Engineer: The target is a DUF2007 domain-containing protein from Aquirufa, possibly just one domain of it. Its sequence is: MIKDWVLLGTSENGIDLEMQKSMLSESYEIPAIVVNKKISPYNLGVFELYVHQNHIDQAKLAIVETKN

The starting binder is a nanobody: ELQLVESGGGLVQAGGSLTVSCAASGRTFNLGSMGWSRQAPGKERELVAGINRGGDTEYADTVKGRFTISRDNAKNTLYLQMNSLKPEDTAMYYCAATVRLPTGKWTLYWGQGTQVTVSG

A model of the two together, with the target as the first chain:
Amino acid sequence: MIKDWVLLGTSENGIDLEMQKSMLSESYEIPAIVVNKKISPYNLGVFELYVHQNHIDQAKLAIVETKN
Amino acid sequence: ELQLVESGGGLVQAGGSLTVSCAASGRTFNLGSMGWSRQAPGKERELVAGINRGGDTEYADTVKGRFTISRDNAKNTLYLQMNSLKPEDTAMYYCAATVRLPTGKWTLYWGQGTQVTVSG
């Protein structure tokens, strides 16, 4: 766990999370990071999206907004 | 300017139910997603439920199956129906709303909160 950064979501597809990261940065001015947690050589696991705890509520609402 | 006013908080017995409401007024034309966040003393703030204008919802795992978020877009009013309440649900409950600015960016507004206390 990165200090003061909290998990916002996961995906087996890193591109999905990079698109969410870009949306958060560009539309909401929220910095986010995508972490690859897949285990080589079996490629097991997921990518993880993190934001700072100060932004978690707005980031979660941003994700809900994009479901339209 | 957007204003958010919560109501409906109070004292309730464990296992009971309570509905809290949030009325949005002012500049509501660009009102987007709304949600409920809660914070108990000594704990981090937690978004328990969110809903967009189309009615798509998300819930925190801690409240799934017990809480229901809804909104009336005509009245710009947000609701949270809380069932099977536990002492752990005791917190100040804040209404949150996103608004799209003319620049295309989104900003977040908060209400002042309504206290929910679950005893027993």
């Amino acid at each position: 766990m990165i200090k003061d950064w909290v998990l916002l979501g996961t995906s087996e597809n890193g591109i999905d999370l990079e698109m969410q990261k870009s949306m958060l940065s560009e539309s909401y001015e929220i910095p986010a990071i995508v972490v690859n947690k897949k285990i080589s050589p079996y490629n097991l696991g997921v990518f993880e999206l993190y934001v700072h705890q100060n932004h978690i509520d707005q980031a979660k609402l941003a994700i809900v907004e994009t479901k339209n | 300017e957007l204003q958010l006013v919560e109501s409906g908080g109070g004292l309730v017995q464990a296992g009971g139910s309570l509905t809290v409401s949030c009325a949005a007024s002012g500049r509501t034309f660009n009102l987007g997603s709304m949600g409920w966040s809660r914070q108990a003393p000594g704990k981090e703030r937690e978004l328990v439920a969110g809903i967009n204008r189309g009615g798509d919802t998300e819930y925190a795992d801690t409240v799934k199956g017990r809480f229901t978020i809804s909104r009336d877009n005509a009245k710009n009013t947000l609701y949270l129906q809380m069932n099977s309440l536990k002492p752990e649900d005791t917190a100040m409950y804040y209404c949150a709303a996103t608004v799209r600015l003319p620049t295309g960016k989104w900003t977040l507004y908060w209400g002042q909160g309504t206290q929910v206390t679950v005893s027993g």

Where does it sit?

Analyst: On a mostly helical surface spanning target Glu26 to Ile30 and Asp57 to Asn68. Numbering is sequential along each chain, with no antibody scheme. All structures and binding outcomes here are computed, and none has been measured.

Engineer: Would you keep the T107P variant or drop it?

Analyst: Drop it; predicted binding suffers. Thr107 in CDR3 only grazes target Gln58. Proline may distort the backbone beside binder Trp106, which hydrogen-bonds to target Ser27.

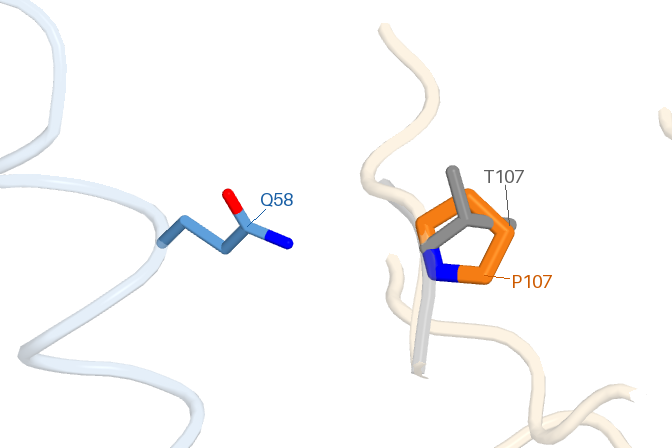
T107P near target Gln58, with the old side chain gray, the new one orange and target residues blue. In every panel, a dashed line is a polar contact in that particular model; the description keeps to bonds found in a majority of the models.

Engineer: Does G32N+W106Y show enhanced affinity over the running best?

Analyst: No, predicted affinity is diminished. Gly32 in CDR1 brushes target Glu65, while Trp106 in CDR3 lies against target Ser27, Tyr28 and Glu65. Tyrosine might cover less of that patch, but the variant has no reliable pose, and either mutation could be responsible.

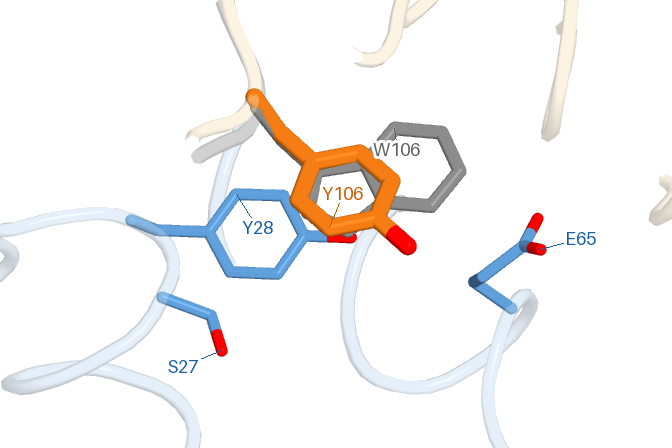
W106Y with target Ser27, Tyr28 and Glu65.

Engineer: Is the K105S variant a weaker or stronger partner?

Analyst: Weaker, the prediction says. Lys105 in CDR3 hydrogen-bonds to the backbone of target Glu26 and rests against Glu29. Serine probably lacks the reach and positive charge that suit this acidic patch.

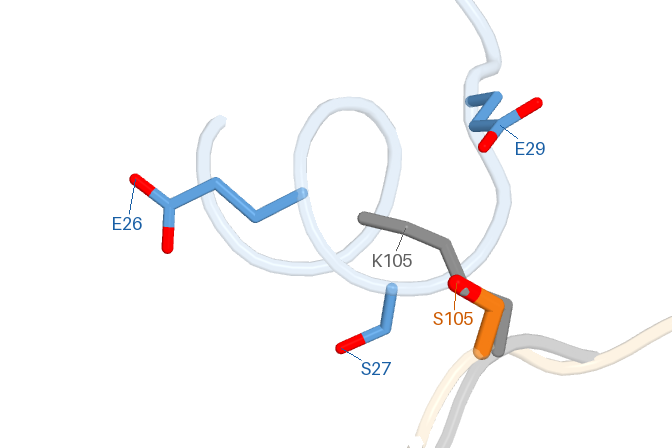
K105S with target Glu26, Ser27 and Glu29.

Engineer: Is binding worse or better with W106N?

Analyst: Worse, as modelled. Binder Trp106 bonds to target Ser27 backbone to backbone, which asparagine could also do, so the likelier loss is the broad ring's packing.

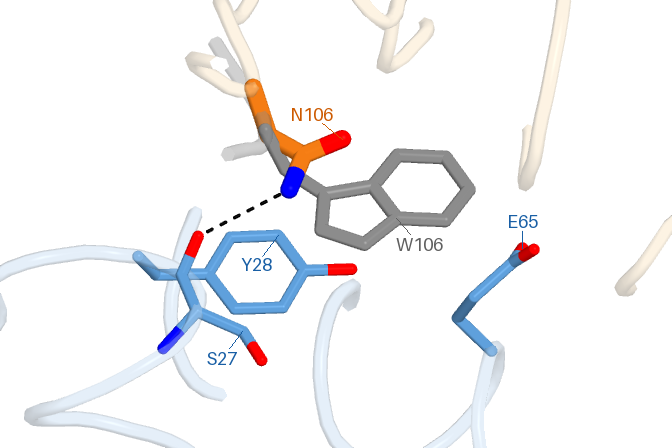
W106N with target Ser27, Tyr28 and Glu65.

Engineer: Would you keep or drop G35V?

Analyst: Drop it; predicted binding suffers badly. Gly35 in CDR1 lies just within reach of target Leu61. There is no dependable pose for the variant, but a branched side chain may simply not fit.

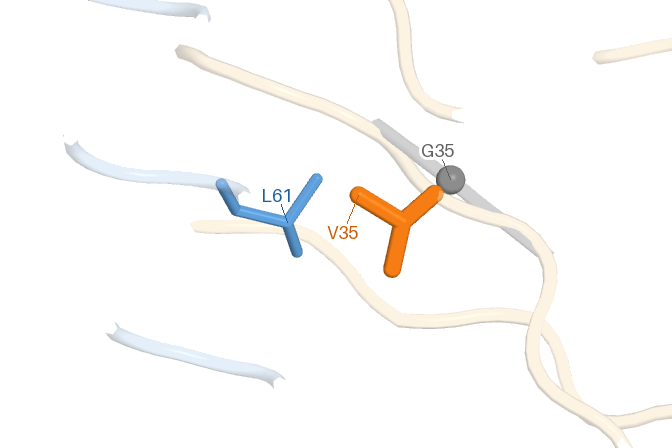
G35V laid onto the earlier design's pose, near target Leu61.

Engineer: Does G35T enhance affinity?

Analyst: No, computed affinity is greatly diminished. Threonine is shaped like valine but polar, so the trouble near target Leu61 seems to be bulk rather than polarity.

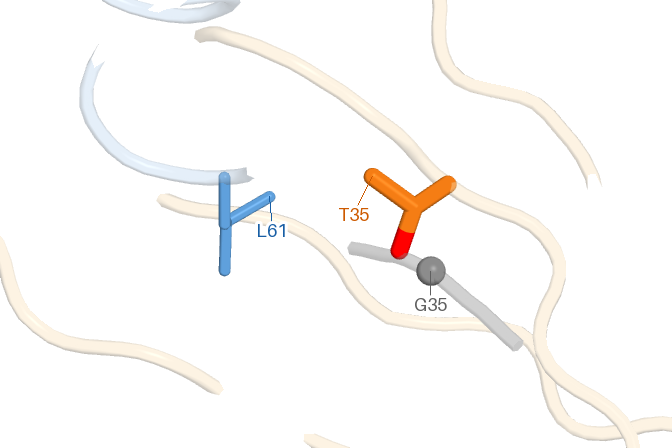
G35T near target Leu61.

Engineer: Does W106V make a weaker or stronger partner?

Analyst: Weaker, by prediction. Valine is hydrophobic, but probably too short to span target Ser27, Tyr28 and Glu65 as tryptophan does.

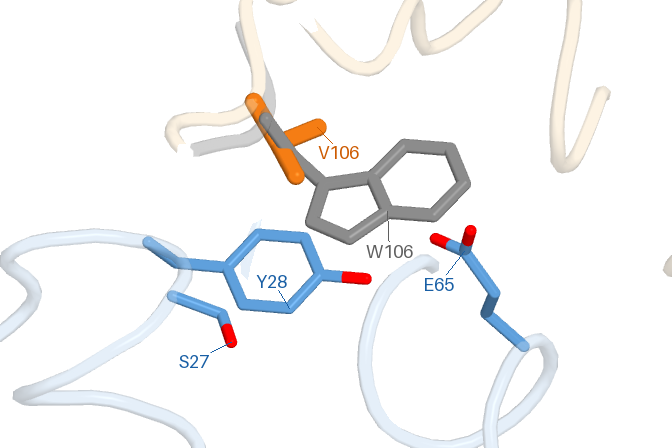
W106V with target Ser27, Tyr28 and Glu65.

Engineer: Is binding worse or better with N52L+K105N?

Analyst: Far worse, as computed. Asn52 in CDR2 touches target Val64 and hydrogen-bonds to its backbone, a bond leucine's side chain cannot make. K105N also removes the charge near target Glu26 and Glu29. Both losses may contribute.

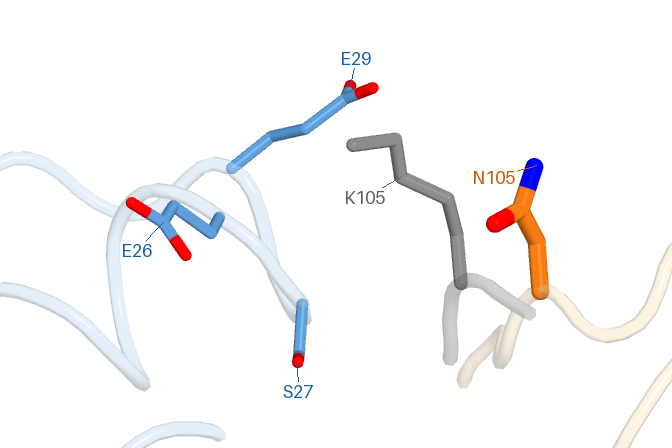
K105N laid onto the earlier design's pose, with target Glu26, Ser27 and Glu29.

Engineer: Would you keep or drop S33A?

Analyst: Keep it; predicted binding improves, making this the running best. Ser33 in CDR1 hydrogen-bonds to target Glu65 through both hydroxyl and backbone. Alanine retains only the backbone bond and the packing, so the contacts don't explain the gain. Perhaps burying the hydroxyl costs more than its bonds repay.

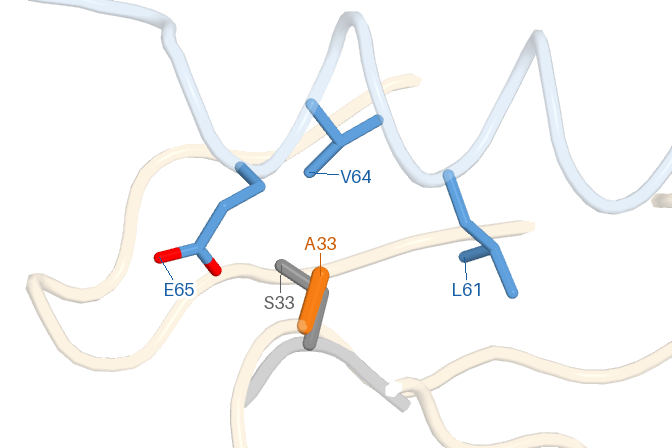
S33A with target Leu61, Val64 and Glu65.

Engineer: Does adding N52D+L108I enhance affinity over that running best?

Analyst: No, predicted affinity falls sharply. Aspartate cannot donate binder Asn52's hydrogen bond to target Val64, and it brings negative charge near target Glu65. Isoleucine reshapes CDR3 position 108, where leucine leans on target Gln58. Their effects can't be separated.

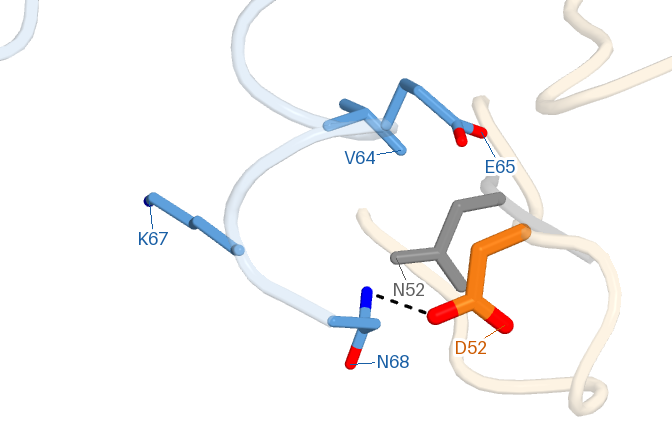
N52D with target Val64, Glu65, Lys67 and Asn68.

Engineer: Is the G32N variant a weaker or stronger partner?

Analyst: Much weaker, as modelled, this time with binder Trp106 intact. Glycine hardly contacts target Glu65, so its value may lie in its small size or the loop shape it permits.

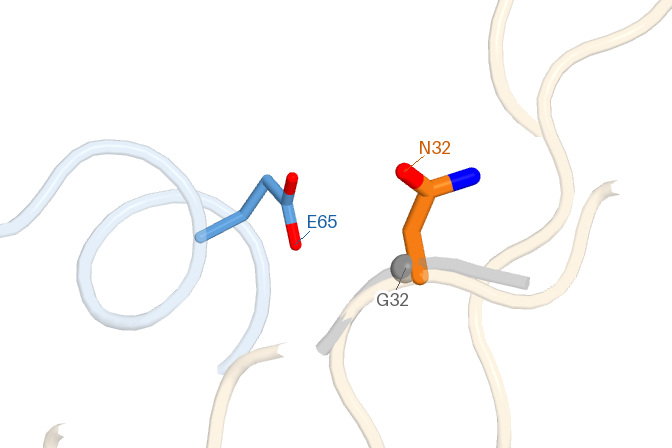
G32N near target Glu65.

Engineer: Is binding worse or better with D56A?

Analyst: Better, by prediction, so it joins S33A in the running best. Both residues at this CDR2 position rest against target Lys67, while binder Glu58 loses its packing against target Val64 and Lys67. That doesn't explain the gain, though shedding a negative charge may help against a generally acidic site.

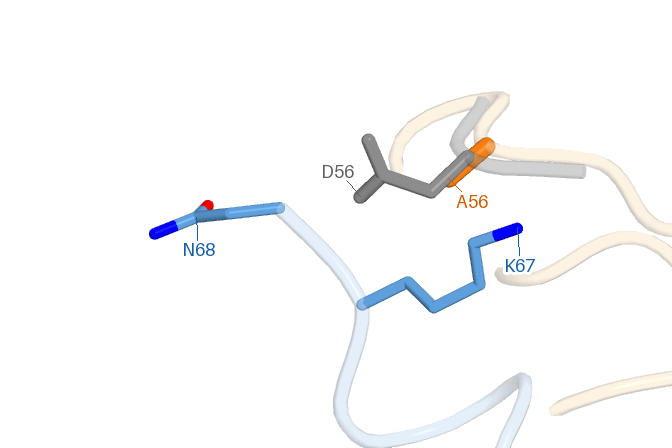
D56A with target Lys67 and Asn68.

Engineer: Would you keep or drop F29S+L108F?

Analyst: Keep it; computed binding improves, and both mutations enter the running best. Binder Leu108 meets only target Gln58, whereas phenylalanine also reaches Tyr28, Ile30 and Leu61. Target Leu61 trades contact with binder Leu47 for Ala33, and binder Trp110 shifts from target Asp57 to Gln58. CDR1 position 29 makes no lasting contact either way. Filling the hydrophobic patch is a plausible cause, but neither mutation is tested alone.

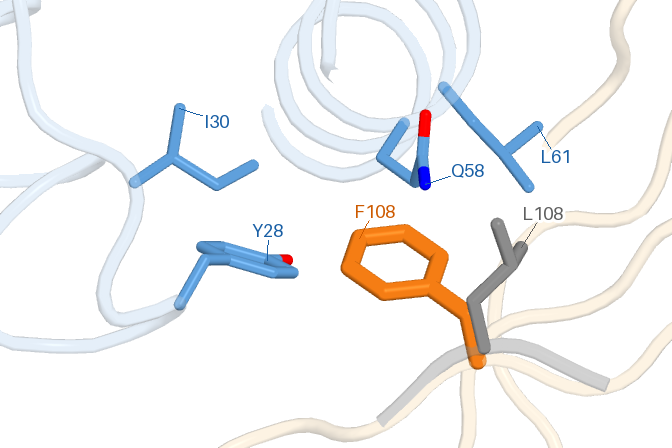
L108F with target Tyr28, Ile30, Gln58 and Leu61.

Engineer: Does A56K show enhanced affinity?

Analyst: No, predicted affinity is comparable, so binder Ala56 stays. Lysine still touches target Lys67, and adds packing on Asn68 and a hydrogen bond to its backbone. The cost of ordering a flexible side chain may offset these.

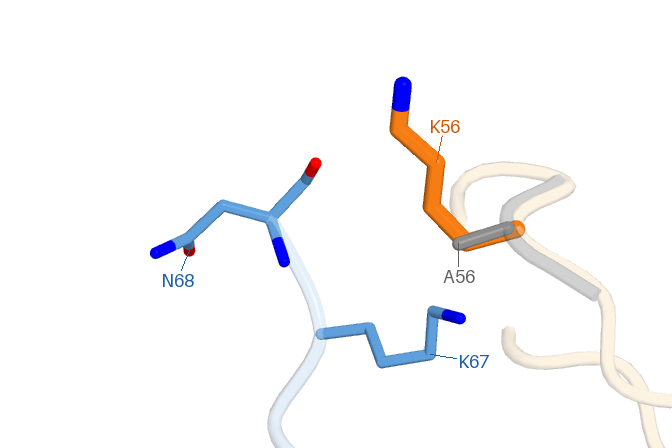
A56K with target Lys67 and Asn68.

Engineer: Is the G50F variant a weaker or stronger partner?

Analyst: Far weaker, the prediction says. Gly50 in CDR2 skims target Val64. Phenylalanine presses against target Lys60, Leu61 and Val64, but binder framework Leu47 loses its backbone hydrogen bond to target Asp57. The ring may wedge the surfaces apart.

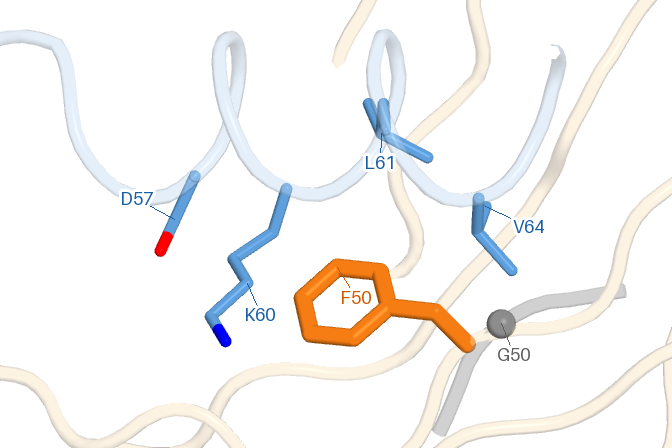
G50F with target Asp57, Lys60, Leu61 and Val64.

Engineer: Is binding worse or better with A97L?

Analyst: Worse, as computed. Either residue at this CDR3 position scarcely reaches target Leu61, and binder Thr98 gains contact with it, so the contacts leave the decline unexplained.

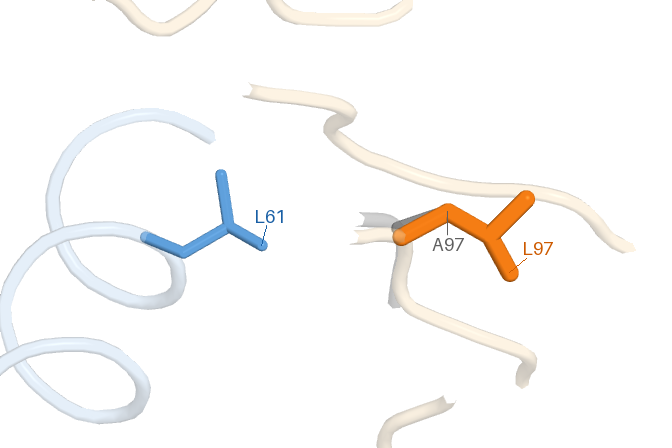
A97L near target Leu61.

Engineer: Which design is best overall?

Analyst: The one carrying F29S+S33A+D56A+L108F, with a confidently modelled interface and far better predicted binding than the start: ELQLVESGGGLVQAGGSLTVSCAASGRTSNLGAMGWSRQAPGKERELVAGINRGGATEYADTVKGRFTISRDNAKNTLYLQMNSLKPEDTAMYYCAATVRLPTGKWTFYWGQGTQVTVSG

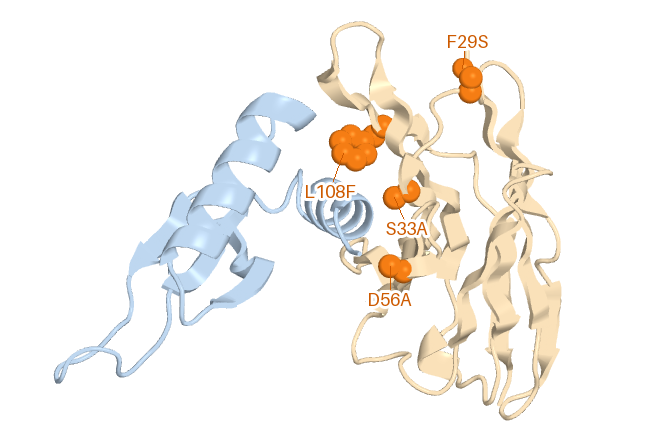
The final complex, with the target pale blue, the binder pale orange and side chains that differ from the start as orange spheres.

Engineer: What does this target want from a binder?

Analyst: The predictions favor large aromatics in CDR3: Trp106 across target Ser27, Tyr28 and Glu65, and probably Phe108 against target Tyr28, Ile30, Gln58 and Leu61. They also favor a long, positive Lys105 by target Glu26 and Glu29, and a small Ala33 against target Glu65. A hydrogen-bond donor at binder position 52 looks useful, though it changes only in paired mutations. At binder position 56, alanine beats aspartate, and lysine does about as well as alanine.

The best model also holds target Asp57 through binder Ser37 and Leu47, and target Lys67 through binder Thr57's backbone and a salt bridge from Glu58, although no variant tests these positions.

The predictions argue against replacing binder Gly32, Gly35 or Gly50 with the larger residues tried, and against leucine at 97 or proline at 107. Extra contact appears to help only where there is room for it.